Substitutions in a minibinder against a HicB family antitoxin

The target is a type II toxin-antitoxin system HicB family antitoxin from Actinomycetes: MTEIITCEATRHGRTWVAHVPAHDVYGSGRTLGIVREDVREGLAAFGVTGEVEITPVMPELEALRSAEAAYEQALAAAVTALRLRKAPLRDIAEATRVTTPRVKRLLTKEIQSDQREEGESS

The starting binder is: SREEREGDATLGMMEVELDKLARQIMGVKRKVAATKEGSGRWKRLMRELKRLLVQYKKLKAAYWKLVGHVEELKKARKRAEQ

Structure prediction before any mutation:
Amino acid sequence: MTEIITCEATRHGRTWVAHVPAHDVYGSGRTLGIVREDVREGLAAFGVTGEVEITPVMPELEALRSAEAAYEQALAAAVTALRLRKAPLRDIAEATRVTTPRVKRLLTKEIQSDQREEGESS
Amino acid sequence: SREEREGDATLGMMEVELDKLARQIMGVKRKVAATKEGSGRWKRLMRELKRLLVQYKKLKAAYWKLVGHVEELKKARKRAEQ
Repeated sequence: MTEIITCEATRHGRTWVAHVPAHDVYGSGRTLGIVREDVREGLAAFGVTGEVEITPVMPELEALRSAEAAYEQALAAAVTALRLRKAPLRDIAEATRVTTPRVKRLLTKEIQSDQREEGESS
Repeated sequence: SREEREGDATLGMMEVELDKLARQIMGVKRKVAATKEGSGRWKRLMRELKRLLVQYKKLKAAYWKLVGHVEELKKARKRAEQ
């Protein structure tokens, strides 16, 4: 059975560095692929075999993912608010700077979410 | 600080040793590639390669641990200076 060994990589200058604490193995390299192979080689040298998964960690990546999520929420809210006020789809697309097909998809998603009912009180 | 400078000097020495080990490993890998797999010489080269790889990976671990330690010392000094 293949063991999966997960470790995080941090950026130090132009070098990614990963550490596997359980075996005290470090890997390093300019790309995540190089780090993965370096970790695998280090583990193998100490008699450990497994599939290595590298997770890059960086505060700016977390901030990017959070900003992406916040943007999507604001976009959906703006599209919905404009539609409730009867704005034509092409005006919504122009105001939000996205395509009319994307506006349609956002509105379809909102209708499906709003039609869920979970309000059974006891 | 004095501890920071001593750490940086040690890192420099470790980098030289890591480069030396990396060159030795490359040389042994070339010899393995030029030797008939399974032969007596091939088996001796593979044992030497494993020995060098263990040595290299232990030094690499010590190196990156010291890098982290020196980085923490520099952060602490910077905070104290503000």

All structures and outcomes described here are computational predictions, and none has been checked by experiment.

The first candidate changes binder glutamate 71 to arginine. The glutamate, on helix 2, hydrogen-bonds to target His12. The substitution is predicted to be very harmful, and the binder can no longer be placed reliably on the target. A longer, positive side chain probably cannot replace the carboxylate as the histidine's partner.

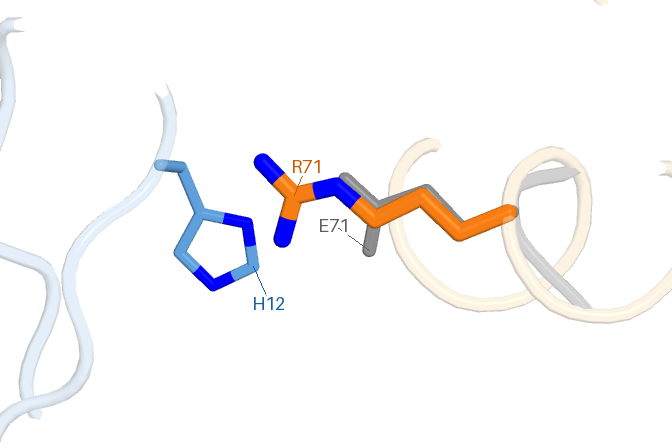
Glutamate 71 to arginine, overlaid on the parent's pose, with the old side chain gray, the new one orange and target His12 blue. In every panel, a dashed line is a polar contact in that particular model; the discussion ignores those that don't recur across predictions.

Tryptophan 64 to leucine alters a helix 2 residue that lies across Thr15, Val17, Tyr26 and Ser28 on the target's strands. This candidate ranks far worse than its parent, the starting binder, and has no dependable pose. Leucine likely lacks the broad, flat face needed to cover that surface.

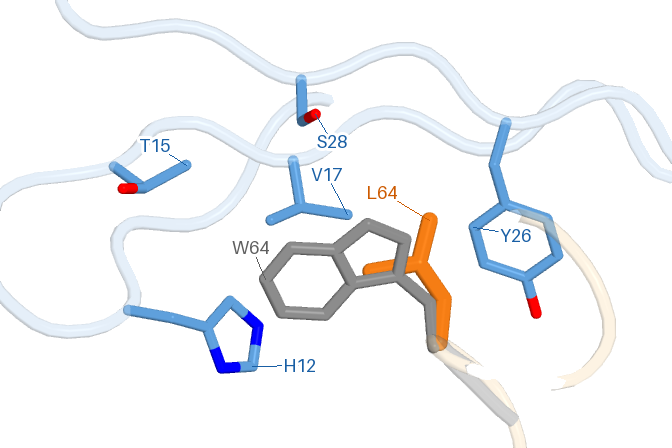
Tryptophan 64 to leucine, overlaid on the parent's pose, with target His12, Thr15, Val17, Tyr26 and Ser28.

One turn back, binder alanine 61 rests against target Tyr26. Changing alanine 61 to isoleucine is expected to hurt badly. The binding geometry becomes uncertain, perhaps because a branched side chain holds the helix off a ring that the methyl group lets it approach closely.

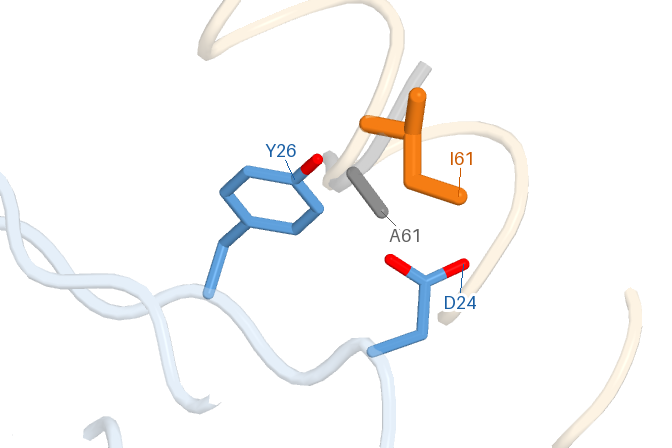
Alanine 61 to isoleucine beside target Asp24 and Tyr26.

Lysine 65 to tryptophan replaces a binder residue that forms a salt bridge with target Asp24 and leans on Tyr26. The substitution is predicted to destabilize the complex greatly, and no convincing arrangement emerges. The lost charge and the added bulk could each be responsible.

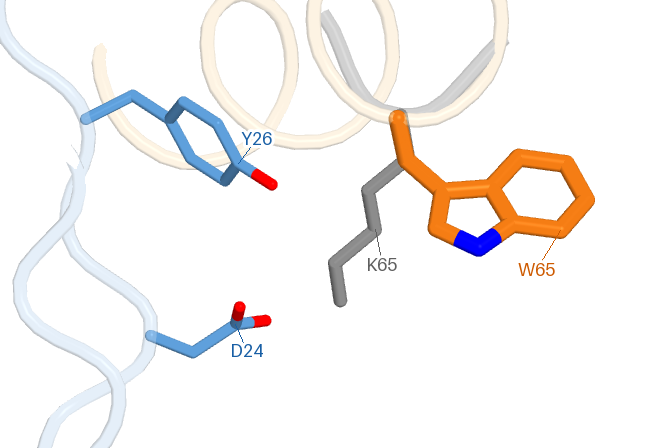
Lysine 65 to tryptophan, overlaid on the parent's pose, with target Asp24 and Tyr26.

Earlier in helix 2, binder leucine 53 touches Glu41 on a target helix. With leucine 53 to phenylalanine, the design ranks far worse. Its placement is too uncertain to read contacts from, but a rigid ring may fit this spot poorly.

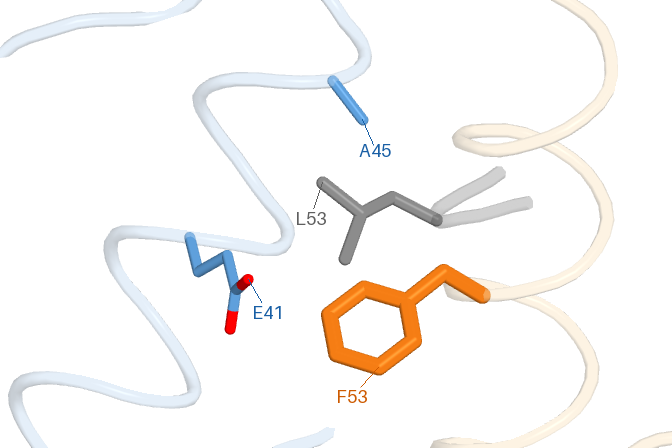
Leucine 53 to phenylalanine near target Glu41 and Ala45.

Lysine 58 to threonine shortens a binder side chain that lies against target Phe46. This candidate ranks better and becomes the parent. Threonine only grazes Phe46, so its contacts do not explain the gain; possibly it helps to remove a flexible, charged group from beside a hydrophobic ring.

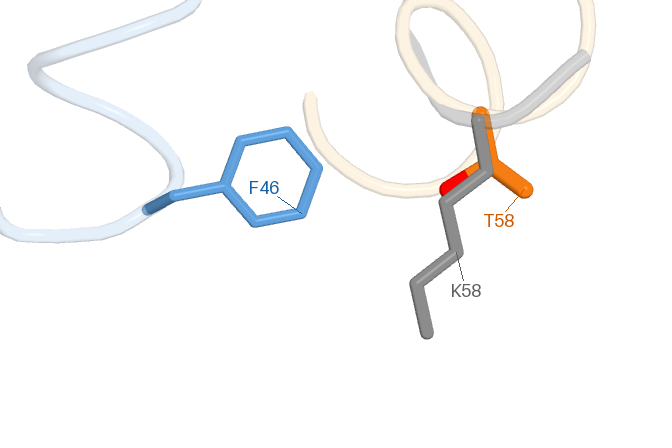
Lysine 58 to threonine next to target Phe46.

The neighbouring substitution is lysine 57 to tyrosine. In the parent, this lysine forms salt bridges with target Asp38 and Glu41, hydrogen-bonds to the Asp38 backbone, and touches Glu41, Gly42 and Phe46. The change is predicted to stabilize the complex greatly, and it is carried forward with Thr58. Tyrosine keeps the backbone bond, hydrogen-bonds to both acidic side chains, and lies over Asp38, Glu41, Gly42 and Phe46. Glycine leaves a flat spot on a helix, and the ring plausibly fills it better than a slender lysine does.

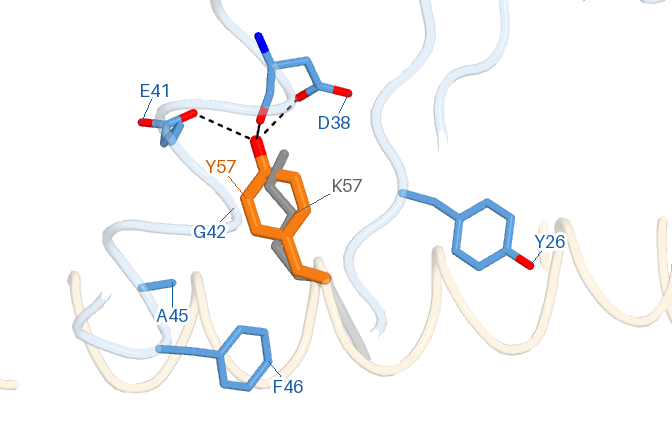
Lysine 57 to tyrosine among target Tyr26, Asp38, Glu41, Gly42, Ala45 and Phe46.

Tyrosine 57 to asparagine puts a small amide where the ring spans target Asp38, Glu41, Gly42 and Phe46. It ranks worse than the new parent. Asparagine reaches only Phe46, while binder Lys60 trades its hydrogen bond to target Ser28 for one to the Tyr26 backbone. Reduced coverage of the target helix is the likely cost.

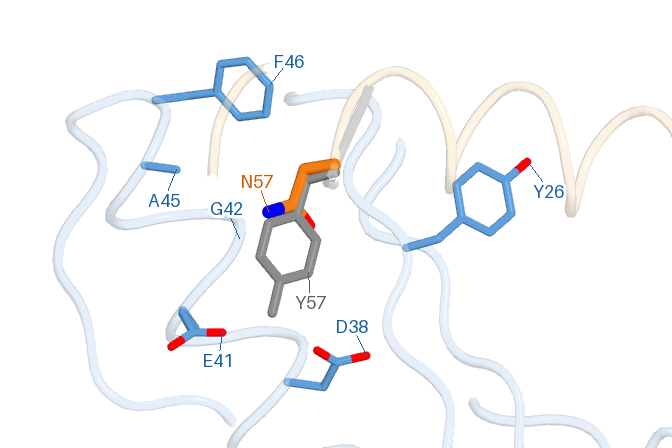
Tyrosine 57 to asparagine with target Asp38, Glu41, Gly42 and Phe46.

On binder helix 1, glycine 27 to alanine adds a methyl group at a position with no persistent target contact. The ranking is essentially unchanged, and the parent stays. Alanine makes no lasting contact either, and binder Val54 loses touch with target Ala45. Alanine's usual advantage in a helix brings no evident benefit here.

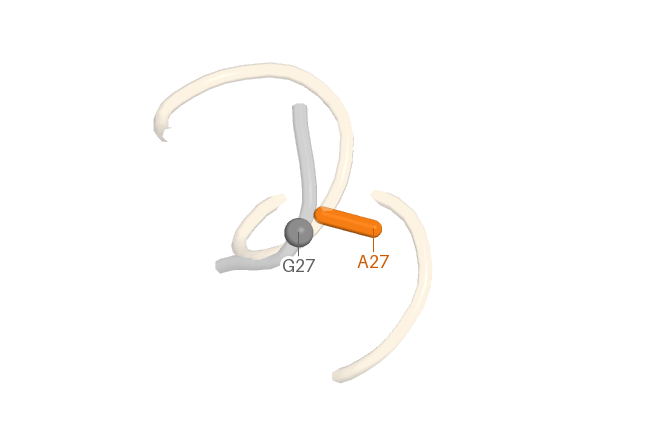
Glycine 27 to alanine, with no target residue near enough to draw.

Lysine 50 to glutamate reverses the charge of a helix 2 residue that just brushes target Ala45. The substitution is predicted to be harmless, though it is not kept. Glutamate finds no regular partner, and binder Val54 slips off target Ala45 and Phe46. Position 50 seems too peripheral for its charge to matter.

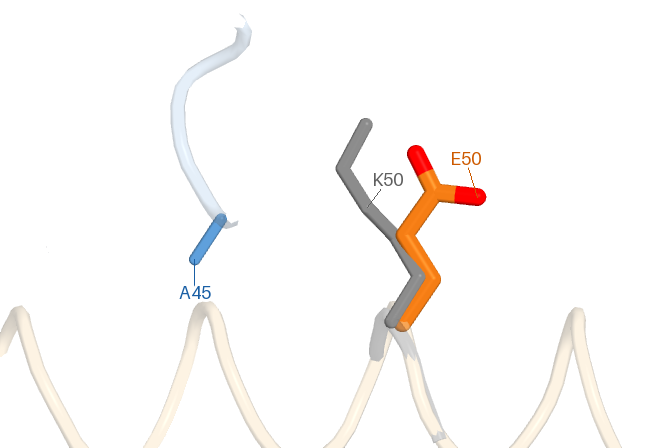
Lysine 50 to glutamate near target Ala45.

Leucine 53 to lysine places a positive charge where the binder's leucine meets target Glu41. This candidate ranks about level with the parent, which is retained. Lys53 forms a salt bridge with Glu41, but binder Lys29, on helix 1, loses its own bridge to that residue and Tyr57 its hydrogen bond to it. Binder Val54 also leaves target Ala45. The new pairing appears to displace existing ones without a net gain.

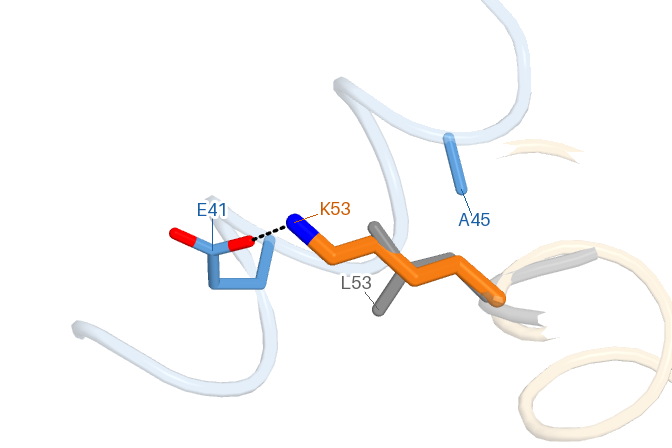
Leucine 53 to lysine beside target Glu41 and Ala45.

Tryptophan 64 to tyrosine exchanges the binder ring that, in this parent, covers target His12, Thr15, Val17, Tyr26 and Ser28. It is expected neither to help nor to hurt, and tryptophan stays. Tyrosine holds Val17, Tyr26 and Ser28, while binder Glu71 loses its bond to target His12 and binder Val54 its contact with target Phe46. Set beside the leucine result, this suggests that an aromatic face on the strands is what counts. The His12 bond also looks dispensable here, so its loss alone may not explain the earlier arginine result.

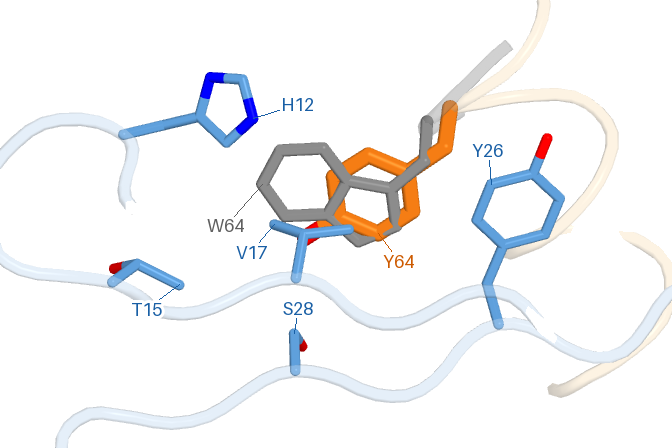
Tryptophan 64 to tyrosine over target His12, Thr15, Val17, Tyr26 and Ser28.

Tyrosine 57 to leucine offers an aliphatic group to the patch the ring occupies on target Asp38, Glu41, Gly42 and Phe46. The substitution is predicted to be very harmful. Leucine touches Gly42 and Phe46 but neither acid, and binder Leu53 and Val54 lose their target contacts too. Hydrophobicity alone is apparently insufficient, and the branched shape may unseat this stretch of helix.

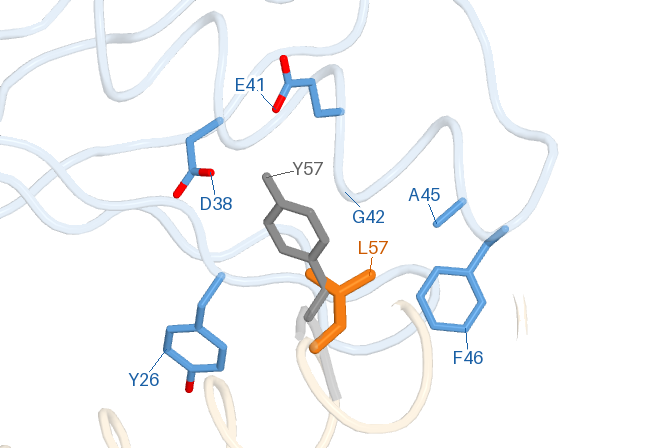
Tyrosine 57 to leucine with target Asp38, Glu41, Gly42, Ala45 and Phe46.

Binder valine 54 sits against target Ala45 and Phe46. Changing valine 54 to isoleucine leaves the ranking about where it is, so valine remains. Isoleucine meets the same residues, and its extra carbon seems to add nothing useful.

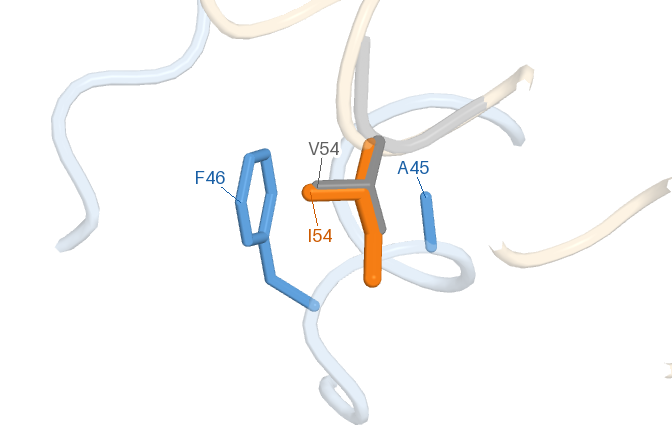
Valine 54 to isoleucine against target Ala45 and Phe46.

Tyrosine 57 to phenylalanine removes the hydroxyl from a binder residue that hydrogen-bonds to target Asp38 and Glu41. This is predicted to be harmless, although the parent keeps tyrosine. The hydrogen bonds disappear, yet the ring still covers Asp38, Glu41, Gly42 and Phe46. That points to the ring's fit as the main source of tyrosine's advantage.

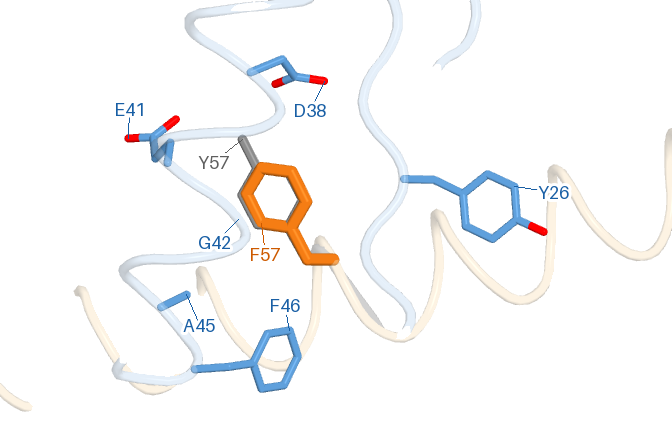
Tyrosine 57 to phenylalanine with target Asp38, Glu41, Gly42 and Phe46.

Lysine 60 to glutamine neutralizes a binder residue that touches target Tyr26, hydrogen-bonds to Ser28 and forms a salt bridge with Asp38. The candidate ranks much like the parent and is not adopted. Glutamine stays on Tyr26 and hydrogen-bonds to Asp38 and the backbone of target Gly27, which probably compensates for the lost interactions.

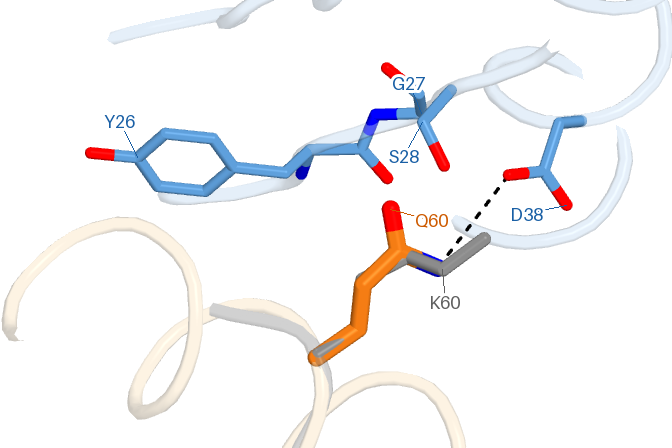
Lysine 60 to glutamine among target Tyr26, Gly27, Ser28 and Asp38.

Tyrosine 57 to glutamate puts a carboxylate in place of the ring over target Asp38, Glu41, Gly42 and Phe46. It is expected to hurt, and the parent stands. Glutamate still touches Gly42 and Phe46 but brings its negative charge close to Asp38. Binder Lys29 and Leu53 lose target Glu41, and binder Val54 loses target Ala45, although binder Lys60 gains a hydrogen bond to the target's Tyr26 backbone. Repulsion and the missing ring probably both contribute.

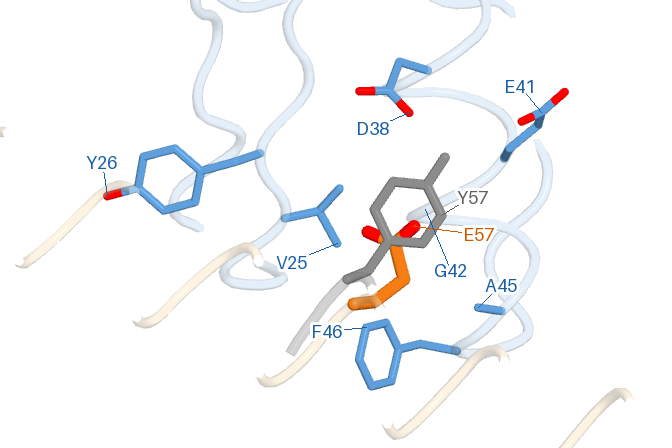
Tyrosine 57 to glutamate with target Tyr26, Asp38, Glu41, Gly42, Ala45 and Phe46.

The best design overall combines lysine 58 to threonine with lysine 57 to tyrosine. It ranks far better than the start, and its interface is predicted with confidence.

Its sequence is: SREEREGDATLGMMEVELDKLARQIMGVKRKVAATKEGSGRWKRLMRELKRLLVQYYTLKAAYWKLVGHVEELKKARKRAEQ

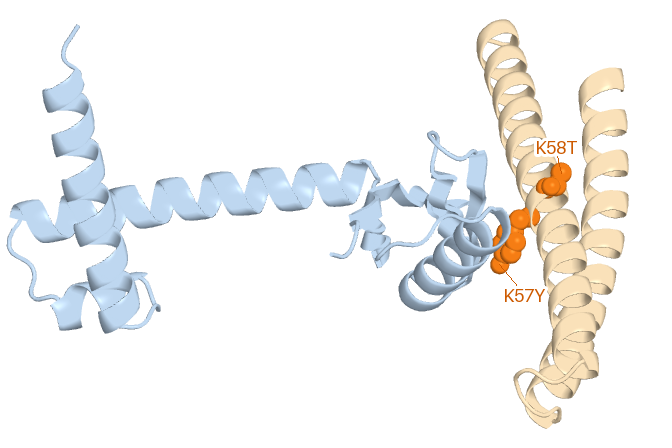
The whole final complex, with the target pale blue, the binder pale orange, and binder Thr58 and Tyr57 as orange spheres.

Against this target, the predictions favor a binder whose helix 2 presents two aromatic rings. One is tyrosine or phenylalanine at position 57, lying over target Gly42 between Asp38, Glu41 and Phe46. The other is tryptophan or tyrosine at 64, on target Val17, Tyr26 and Ser28. Around them, the favored binder has a small alanine at 61 against target Tyr26, lysine at 65 for target Asp24, glutamate at 71 near target His12, and threonine rather than lysine at 58. It accepts a long polar lysine or glutamine at 60, leucine or lysine at 53, and valine or isoleucine at 54, while the substitutions tried at 27 and 50 make little difference.

The predictions disfavor lysine, asparagine, glutamate or leucine at binder position 57, leucine at 64, and arginine at 71. They also argue against adding hydrophobic bulk indiscriminately, since phenylalanine at 53, isoleucine at 61 and tryptophan at 65 each rank far worse when tried in the starting binder.